The binder covers a sheet-like surface on a polymer-forming cytoskeletal protein from Paenibacillus, where short strands and glycine-containing turns lie side by side, mixing charged and polar groups with methionines and a tyrosine. A hydrophobic patch borders one end.

Target sequence: MHRRIASEADGRKGAMTGDLKIVGMGTASGGSYRHVSIEGTGTVKGAVTCQSFALNGMGTVNGDIRCEESFDVSGKLTGAGGIDAARVGIEGQATLQGRLRGESVALSGYASVRGDVEAESFDADGGFTVDGLLNAGVVDIRLQGRCRAADIGCDRIVVKRSSRSDWSRLLAWIIPLFEPQLQARTIEGNDIDLCETTADIVRGDRVSIGPGCRIGEVEYRTELFVHPDATVGAKTQRP

Starting design, a 73-residue minibinder: RYLTKEERREFYREFGQLLFILRQIFQYFGGSSSDFEDIFEEIQDLAYEEFFRYLFKNYFRDFGDDDYRVEVE

A model of the two together, with the target as the first chain:
């Protein structure tokens, strides 16, 4: 059974419109679609522009993905490019060779981004690797594994320990020295509330360095709290 | 018994979380060898692709012709 690839209308303009649906296993060309839906295993050969993109299963996209509205993955995505959407939801695993941009980014699982992340809100419950700058207005991280960014820029960041996950107990049984943590070179913002974080420099206005942190230098304007179990090399108050 | 659309979505979500767990285990036990990591990822992808092919063929079904598009290689 051949899955229909979105087609050009009449040969006019050359634009591709309509929905792309892959149910089962299939391959489709890149292009412009309204709604893309993949359930099962799918490959899109090229960049995609659409209103919404939903992947349920395993998928590969061989180019950039640009959605006017939403991009959602439940399963595993391998992208040869980046993602730009208003709302990005990842439940599972995504590996991107380009940047990730959205107004809202929600991650439950793991994401690898070979580039920057730009968002208004970035909400992660899991782990991630961002090769560049994680730049978001609000960053909310619940550590389930290793989280890393080269640098973090924000207005507000909160890092919390994972407390009640069934997966945390299973991982601890299998991996005795498993230690979820956040690692970055520079974390800069206004309101900063960290735990289990290693960084060279933390700069903020109101800074709370919680348990398990190892920070080289903290620069703050208004407030600094350092938990007794944290390590901070230098502290500097700025005007 | 075929799964409902909602049950299939939940399965895909749990599958994604399983992949996250396997990655944590691999990173802990597999170390930092890039050659080993590449081979392991390839084997894992092939195994899961065949596993999903089997599950989809035997446990999932289409809903209506208008919602059905299948491309087979």
């Amino acid at each position: 059974m051949h899955r229909r690839i979105a087609s050009e209308a009449d040969g006019r303009k050359g634009a591709m419109t309509g929905d792309l649906k892959i149910v089962g296993m299939g391959t489709a060309s890149g292009g412009s679609y309204r709604h893309v839906s993949i359930e099962g295993t799918g490959t899109v050969k090229g960049a995609v522009t659409c209103q919404s993109f939903a992947l349920n299963g395993m998928g590969t996209v061989n180019g950039d993905i640009r959605c006017e509205e939403s991009f959602d993955v439940s399963g595993k995505l391998t992208g040869a490019g980046g993602i730009d959407a208003a709302r990005v939801g990842i439940e599972g695993q995504a590996t991107l060779q380009g940047r990730l941009r959205g107004e809202s980014v929600a991650l439950s699982g793991y994401a690898s981004v070979r580039g920057d992340v730009e968002a208004e809100s970035f909400d992660a419950d899991g782990g991630f690797t961002v090769d560049g700058l994680l730049n978001a207005g609000v960053v909310d991280i619940r550590l389930q594994g290793r989280c890393r960014a080269a640098d973090i820029g924000c207005d507000r960041i909160v890092v919390k320990r994972s407390s009640r996950s069934d997966w945390s107990r299973l991982l601890a049984w299998i991996i005795p020295l498993f230690e979820p943590q956040l690692q970055a070179r520079t974390i800069e913002g206004n309101d900063i509330d960290l735990c289990e974080t290693t960084a060279d420099i933390v700069r903020g206005d109101r800074v709370s360095i919680g348990p398990g942190c190892r920070i080289g230098e903290v620069e703050y304007r208004t407030e600094l709290f350092v938990h007794p179990d944290a390590t901070v090399g230098a502290k500097t108050q700025r005007p | 018994r075929y799964l409902t659309k909602e049950e299939r979505r939940e399965f895909y979500r749990e599958f994604g979380q399983l992949l996250f767990i396997l990655r944590q285990i691999f990173q802990y036990f597999g170390g930092s060898s890039s050659d080993f990591e590449d081979i392991f990822e390839e084997i894992q992808d092939l195994a899961y692709e065949e596993f999903f092919r089997y599950l989809f063929k035997n446990y999932f079904r289409d809903f209506g012709d208008d919602d059905y598009r299948v491309e087979v290689e």

All structures and changes in binding described here are predictions of a computational model, not experimental observations.

At the start, the binder's first helix runs from target Glu39 past Tyr110 to Leu171 and Ile175. Its second helix covers target Met25, Met58 and Lys76, and its terminal strand pairs with the backbone of target Val23. Each round mutates the working design, meaning the best binder so far.

Round 1 changes Tyr12 to Asn, Leu19 to Ala, Phe29 to Tyr and Glu41 to Gln. Tyr12 rests against target Glu39, Asn56, Gly57 and Ser74, and Leu19 against target Lys76, while the other two only graze the surface. The variant is predicted to bind worse and is dropped. It has no reliable modelled placement. Losing the Tyr12 ring is a plausible cause, but the mutations cannot be separated.

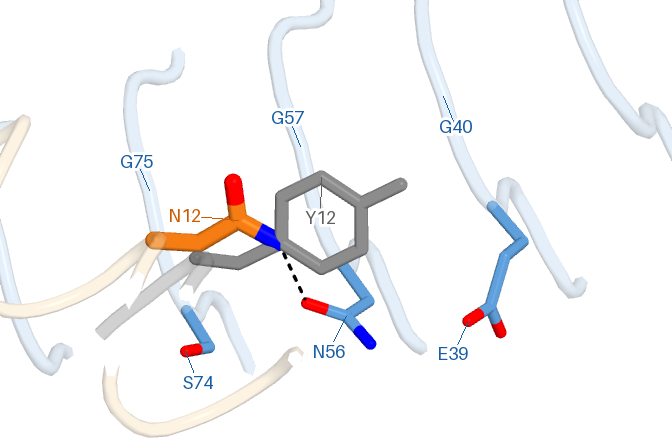
Tyr12 to Asn, with the old side chain gray, the new one orange, and target residues including Glu39, Asn56 and Ser74 blue. Here and below, any dashes link polar atoms that lie close in one sampled model; only those that persist from model to model count as bonds in the text.

Round 2 shortens Glu41 to Asp on the second helix, where it skims target Lys76. Predicted affinity is about the same, so Glu41 stays. Asp41 makes a backbone hydrogen bond with that lysine, apparently to little effect.

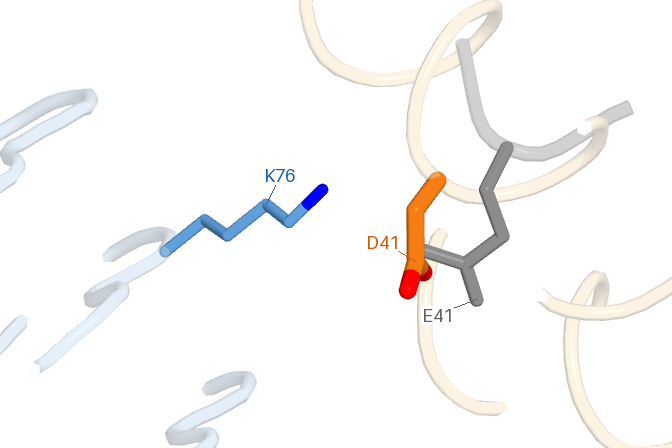
Glu41 to Asp beside target Lys76.

Round 3 pairs Arg13 to Lys with Phe52 to Ile. Arg13, on the first helix, forms a salt bridge with target Glu91, and Phe52, on the second, lies against target Met58. The pair is computed to be favorable and enters the working design. Lys13 touches target Glu91 without the bridge, while Ile52 reaches target Gly40 and Gly57 as well as Met58. A smaller, branched side chain may fit these glycine turns more closely, though neither mutation is tested alone.

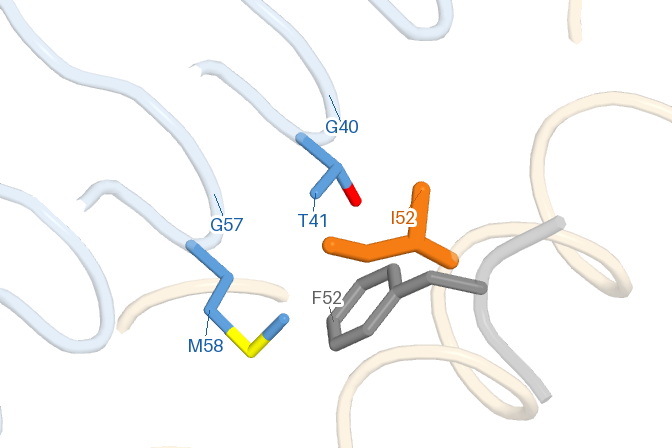
Phe52 to Ile among target Gly40, Thr41, Gly57 and Met58.

Round 4 combines Arg8 to Lys, Gln24 to Leu, Phe63 to Glu and Glu73 to Arg. The old residues respectively form a salt bridge with target Glu39, touch target Leu171, touch target Val23 and pair with the backbone of target Asp19. Predicted affinity is lower, and the set is discarded. The modelled complex is too uncertain to show which change matters.

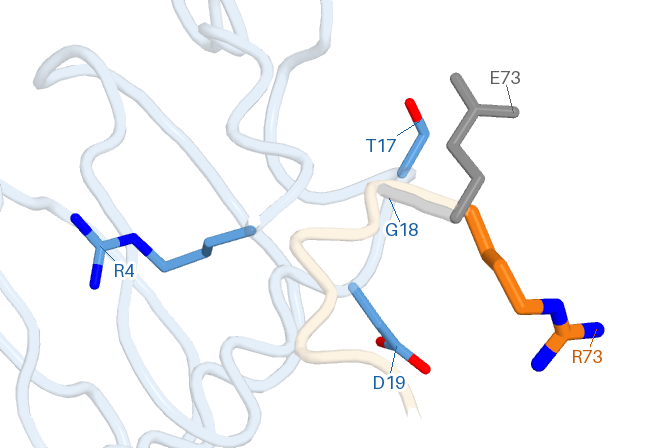
Glu73 to Arg near target Arg4, Thr17, Gly18 and Asp19.

Round 5 changes Glu49 to Asn, at a second-helix position lying against target Met58. This is computed to be unfavorable, so Glu49 remains. Asn49 hydrogen-bonds to target Thr41, but binder Tyr48 loses contact with target Lys76, and binder Ile52 with target Gly57. The new bond may not repay the looser packing along the helix.

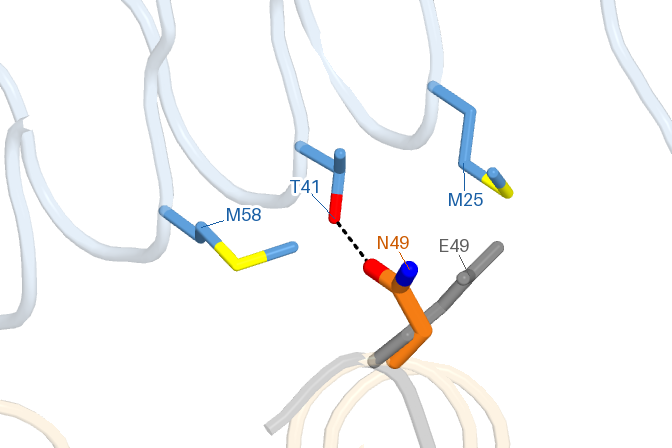
Glu49 to Asn with target Met25, Thr41 and Met58.

Round 6 takes Arg8 to Asn and Glu73 to Gln, altering the salt-bridge partner of target Glu39 and the backbone partner of target Asp19. The variant is predicted to bind far worse and is set aside. No dependable complex emerges. Neutral Asn cannot keep the salt bridge, which may contribute, but its share is unknown.

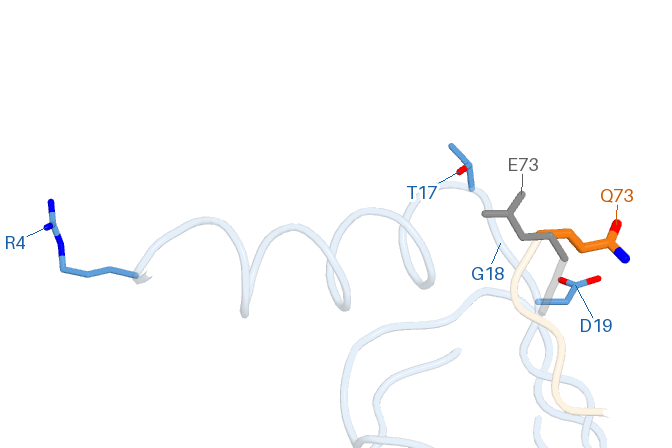
Glu73 to Gln near target Arg4, Thr17, Gly18 and Asp19.

Round 7 enlarges Phe20 to Trp, midway along the first helix, where the ring meets target Tyr110. Predicted affinity is higher, and Trp20 is carried forward. It contacts both Gln93 and Tyr110 of the target, while binder Gly16 and Lys13 gain hydrogen bonds to target Gln93 and Ser108, respectively. The broader ring probably covers more of this surface and helps seat the helix.

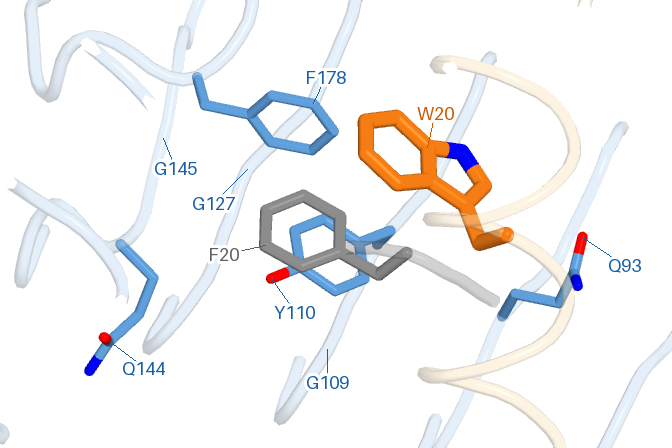
Phe20 to Trp with target Gln93, Gly109, Tyr110 and Phe178.

Round 8 changes Val72 to Asn in the terminal strand, which here brushes target residues including Asp19, Leu20 and Tyr33. The mutation is computed to be roughly neutral and is not kept. Asn72 only grazes target Ala9 and Tyr33, suggesting that neither side chain contributes much.

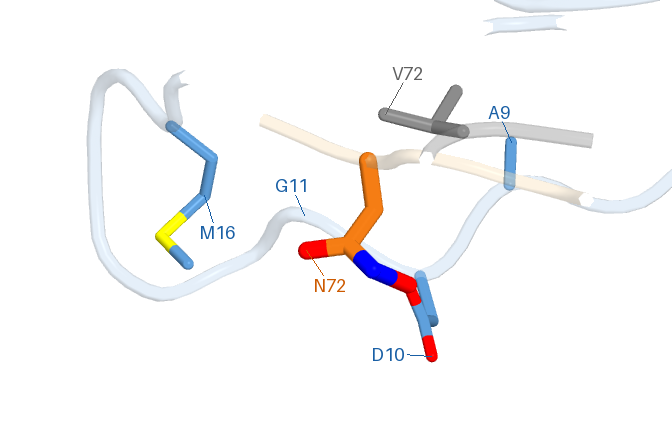
Val72 to Asn near target Ala9, Asp10, Gly11 and Met16, with the old binder laid onto the new pose.

Round 9 brings together Arg8 to Lys, Gln17 to Leu, Asp45 to Leu and Val70 to Gly. Arg8 and Asp45 form salt bridges with target Glu39 and Lys76, Gln17 hydrogen-bonds to the backbone of target Ser108, and Val70 contacts target Ser7, Ala9 and Ile22. Predicted affinity is much lower, and the working design stands. Lys8 keeps its bridge, but the leucines cannot make the polar bonds, and Gly70 has no stable contact. These losses may add up, though none is isolated.

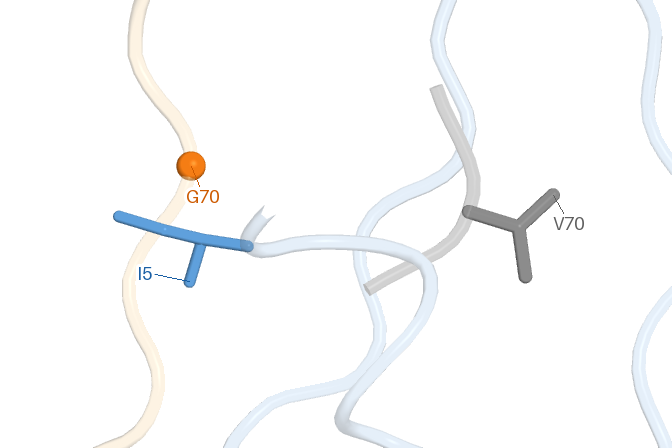
Val70 to Gly near target Ile5, with the old binder laid onto the new pose.

Round 10 changes Leu19 to Met, at a first-helix site now in faint contact with target Met58, Lys76 and Gln93. The variant is predicted to bind about as well, and Leu19 stays. Met19 merely skims target Gln93, so this looks like an exchange between two loosely engaged hydrophobic residues.

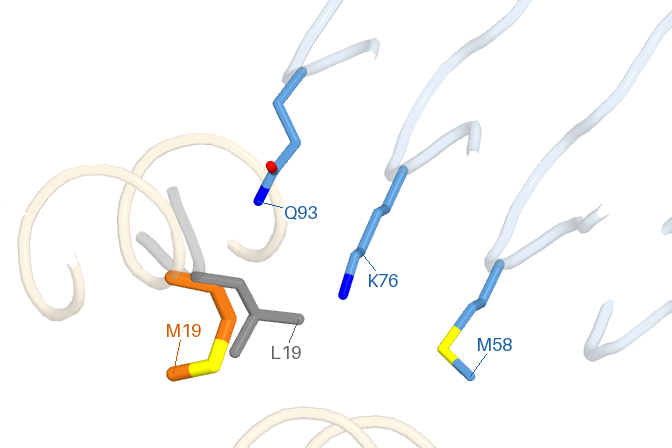
Leu19 to Met with target Met58, Lys76 and Gln93.

Round 11 converts Tyr68 to Phe in the loop lying against target Gly24 and Met25. Predicted affinity is essentially unchanged, and Tyr68 is retained. Phe68 keeps both contacts, suggesting that the hydroxyl is dispensable.

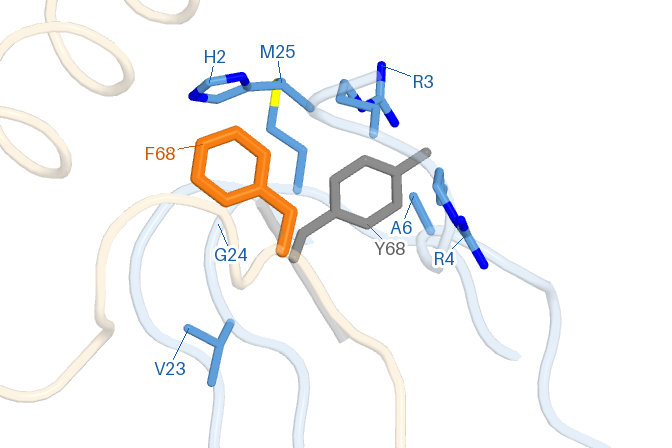
Tyr68 to Phe beside target Val23, Gly24 and Met25.

Round 12 changes Gln44 to Glu, at a second-helix position with no lasting target contact. The variant is predicted to bind better and becomes the working design. Glu44 lies against target Lys76 and hydrogen-bonds to target Gln93, while binder Glu41 loses a salt bridge to that lysine. A negative charge is plausibly better placed here to complement it.

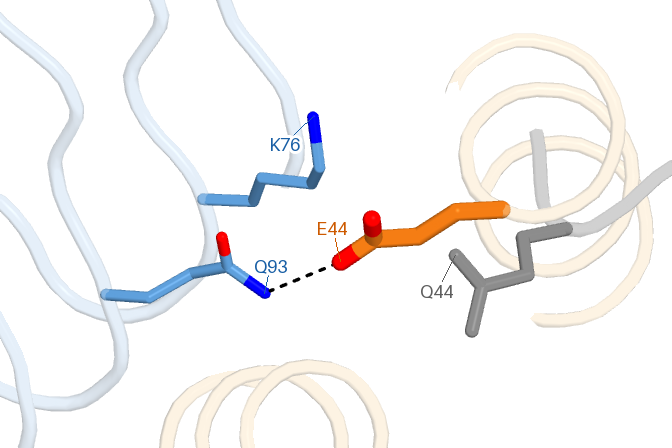
Gln44 to Glu with target Lys76 and Gln93.

Round 13 extends Val72 to Ile, where the valine lightly touches target Asp19 and Leu20. The computed effect is negligible, so Val72 stays. Ile72 sits more firmly against target Leu20, but one extra carbon seems to add little.

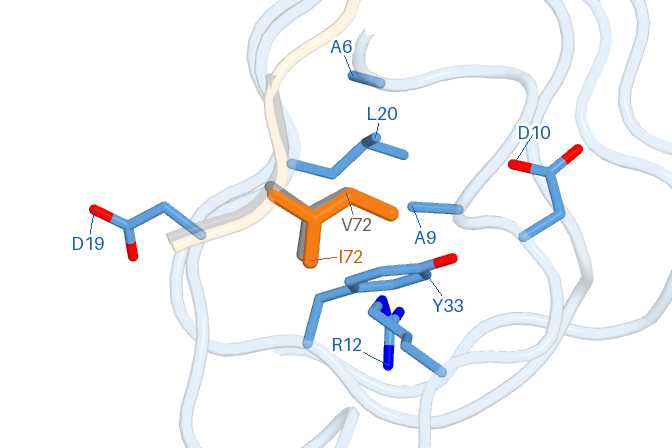
Val72 to Ile near target Ala9, Asp19, Leu20 and Tyr33.

Round 14 changes Tyr68 to Arg, again over target Gly24 and Met25. Predicted affinity is lower, and the mutation is dropped. Arg68 keeps both contacts, although elsewhere binder Arg23 loses its hydrogen bond to target Gln93. Since Phe is tolerated, the site may prefer an uncharged ring, but the local contacts do not explain the difference.

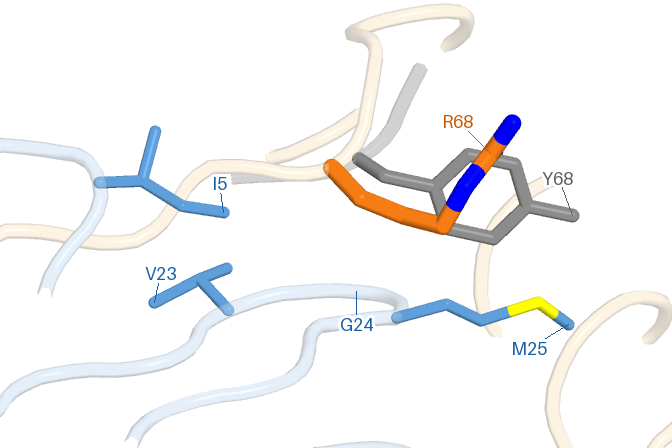
Tyr68 to Arg beside target Ile5, Val23, Gly24 and Met25.

Round 15 shortens Glu10 to Asp, at a first-helix position without a persistent target contact. Predicted affinity stays about level, and Glu10 remains. Asp10 keeps the charge and is just as detached.

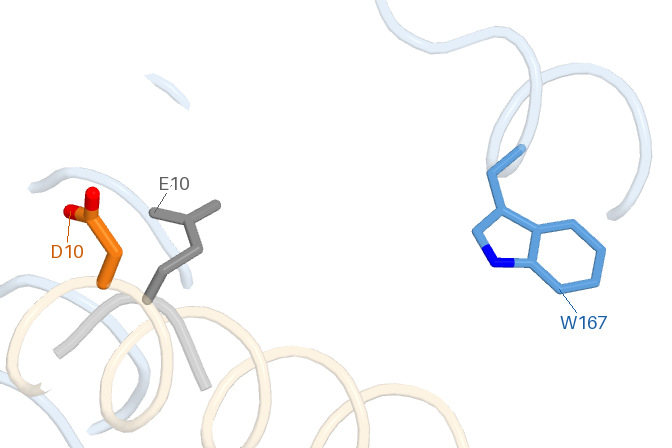
Glu10 to Asp with target Trp167.

Round 16 changes the same unengaged Glu10 to Val. This too is computed to be about neutral and is not adopted. Val10 finds no steady partner, so charge and shape here appear to matter little to the interface.

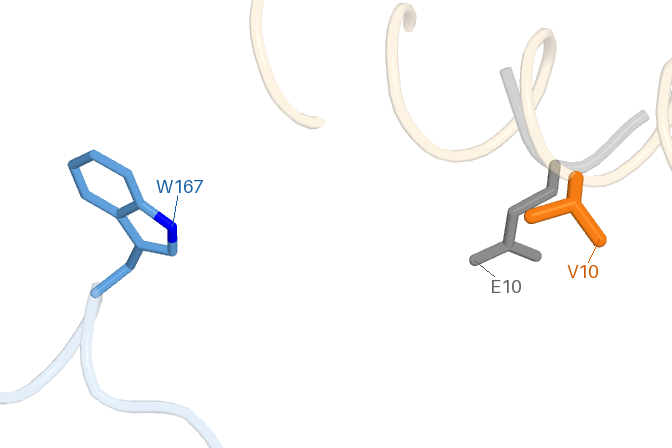
Glu10 to Val with target Trp167.

Round 17 combines Arg9 to Lys, Gln24 to Glu, Tyr28 to Glu and Val72 to Ile. Arg9 hydrogen-bonds to target Asn56 and Ser74 and forms a salt bridge with target Glu91. Gln24 touches target Phe178, Tyr28 touches target Leu177 and Phe178, and Val72 brushes target Asp19 and Leu20. The set is computed to be favorable, and all four are kept. Lys9 still contacts target Asn56 and Ser74 but loses the polar bonds, Glu24 stays on target Phe178, and Ile72 remains marginal. Glu28 meets target Ile175 and forms a salt bridge with target Arg146. That charge pair could explain the gain, but only Ile72 has been tried alone, with no clear effect.

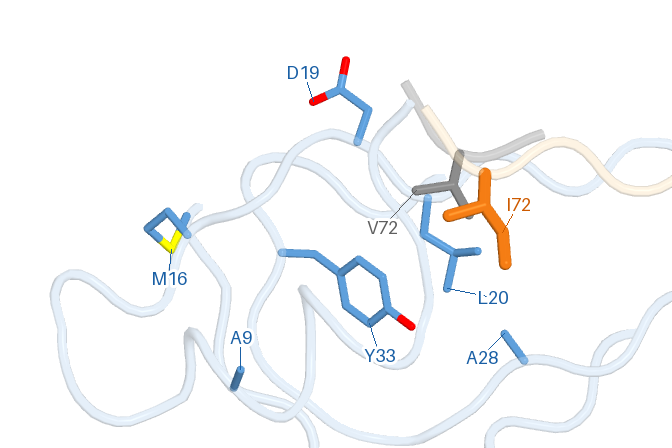
Val72 to Ile near target Met16, Asp19, Leu20 and Tyr33.

Round 18 changes Trp20 to Leu, where the ring now spans target Gln93, Tyr110, Ala111 and Ser112. The variant is predicted to bind far worse, so Trp20 stays. Leu20 reaches only target Tyr110, and binder Gln17 loses its hold on target Ser108, Gly109 and Tyr110. With Phe also predicted to be weaker than Trp, a broad aromatic side chain seems to support this whole stretch of helix.

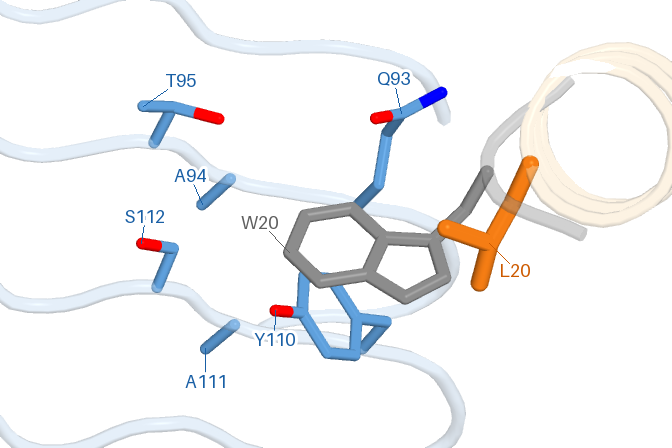
Trp20 to Leu among target Gln93, Tyr110, Ala111 and Ser112.

The best design overall comes from round 17 and is predicted to bind far better than the start, with a confidently modelled interface. It carries Arg9 to Lys, Arg13 to Lys, Phe20 to Trp, Gln24 to Glu, Tyr28 to Glu, Gln44 to Glu, Phe52 to Ile and Val72 to Ile.

Final sequence: RYLTKEERKEFYKEFGQLLWILREIFQEFGGSSSDFEDIFEEIEDLAYEEFIRYLFKNYFRDFGDDDYRVEIE

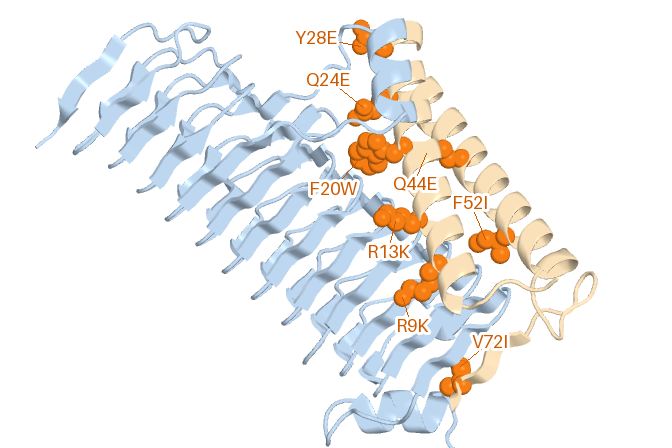
The whole final complex, with the target pale blue, the binder pale orange and the side chains that differ from the start as orange spheres.

For this target, the predictions favor a large aromatic residue at binder position 20, over target Gln93 and Tyr110, and an acidic one at position 44, beside target Lys76. Single mutations support both. They also favor Glu over Asn at position 49, and Tyr or Phe over Arg at position 68.

With support only from combined mutations, the predictions lean toward a positive charge at binder position 8 for target Glu39, and acids at 28 and 45 for target Arg146 and Lys76. The same caution applies to binder Tyr12 and Ile52 over the glycine turns, Gln17 bonded to the target backbone, and Val70 in the strand that pairs with target Asp19, Lys21 and Val23. Binder positions 10, 19, 41 and 72 tolerate the single changes tried. The predictions argue against shrinking Trp20, putting Arg at position 68, or stripping away several polar bonds and packing side chains at once.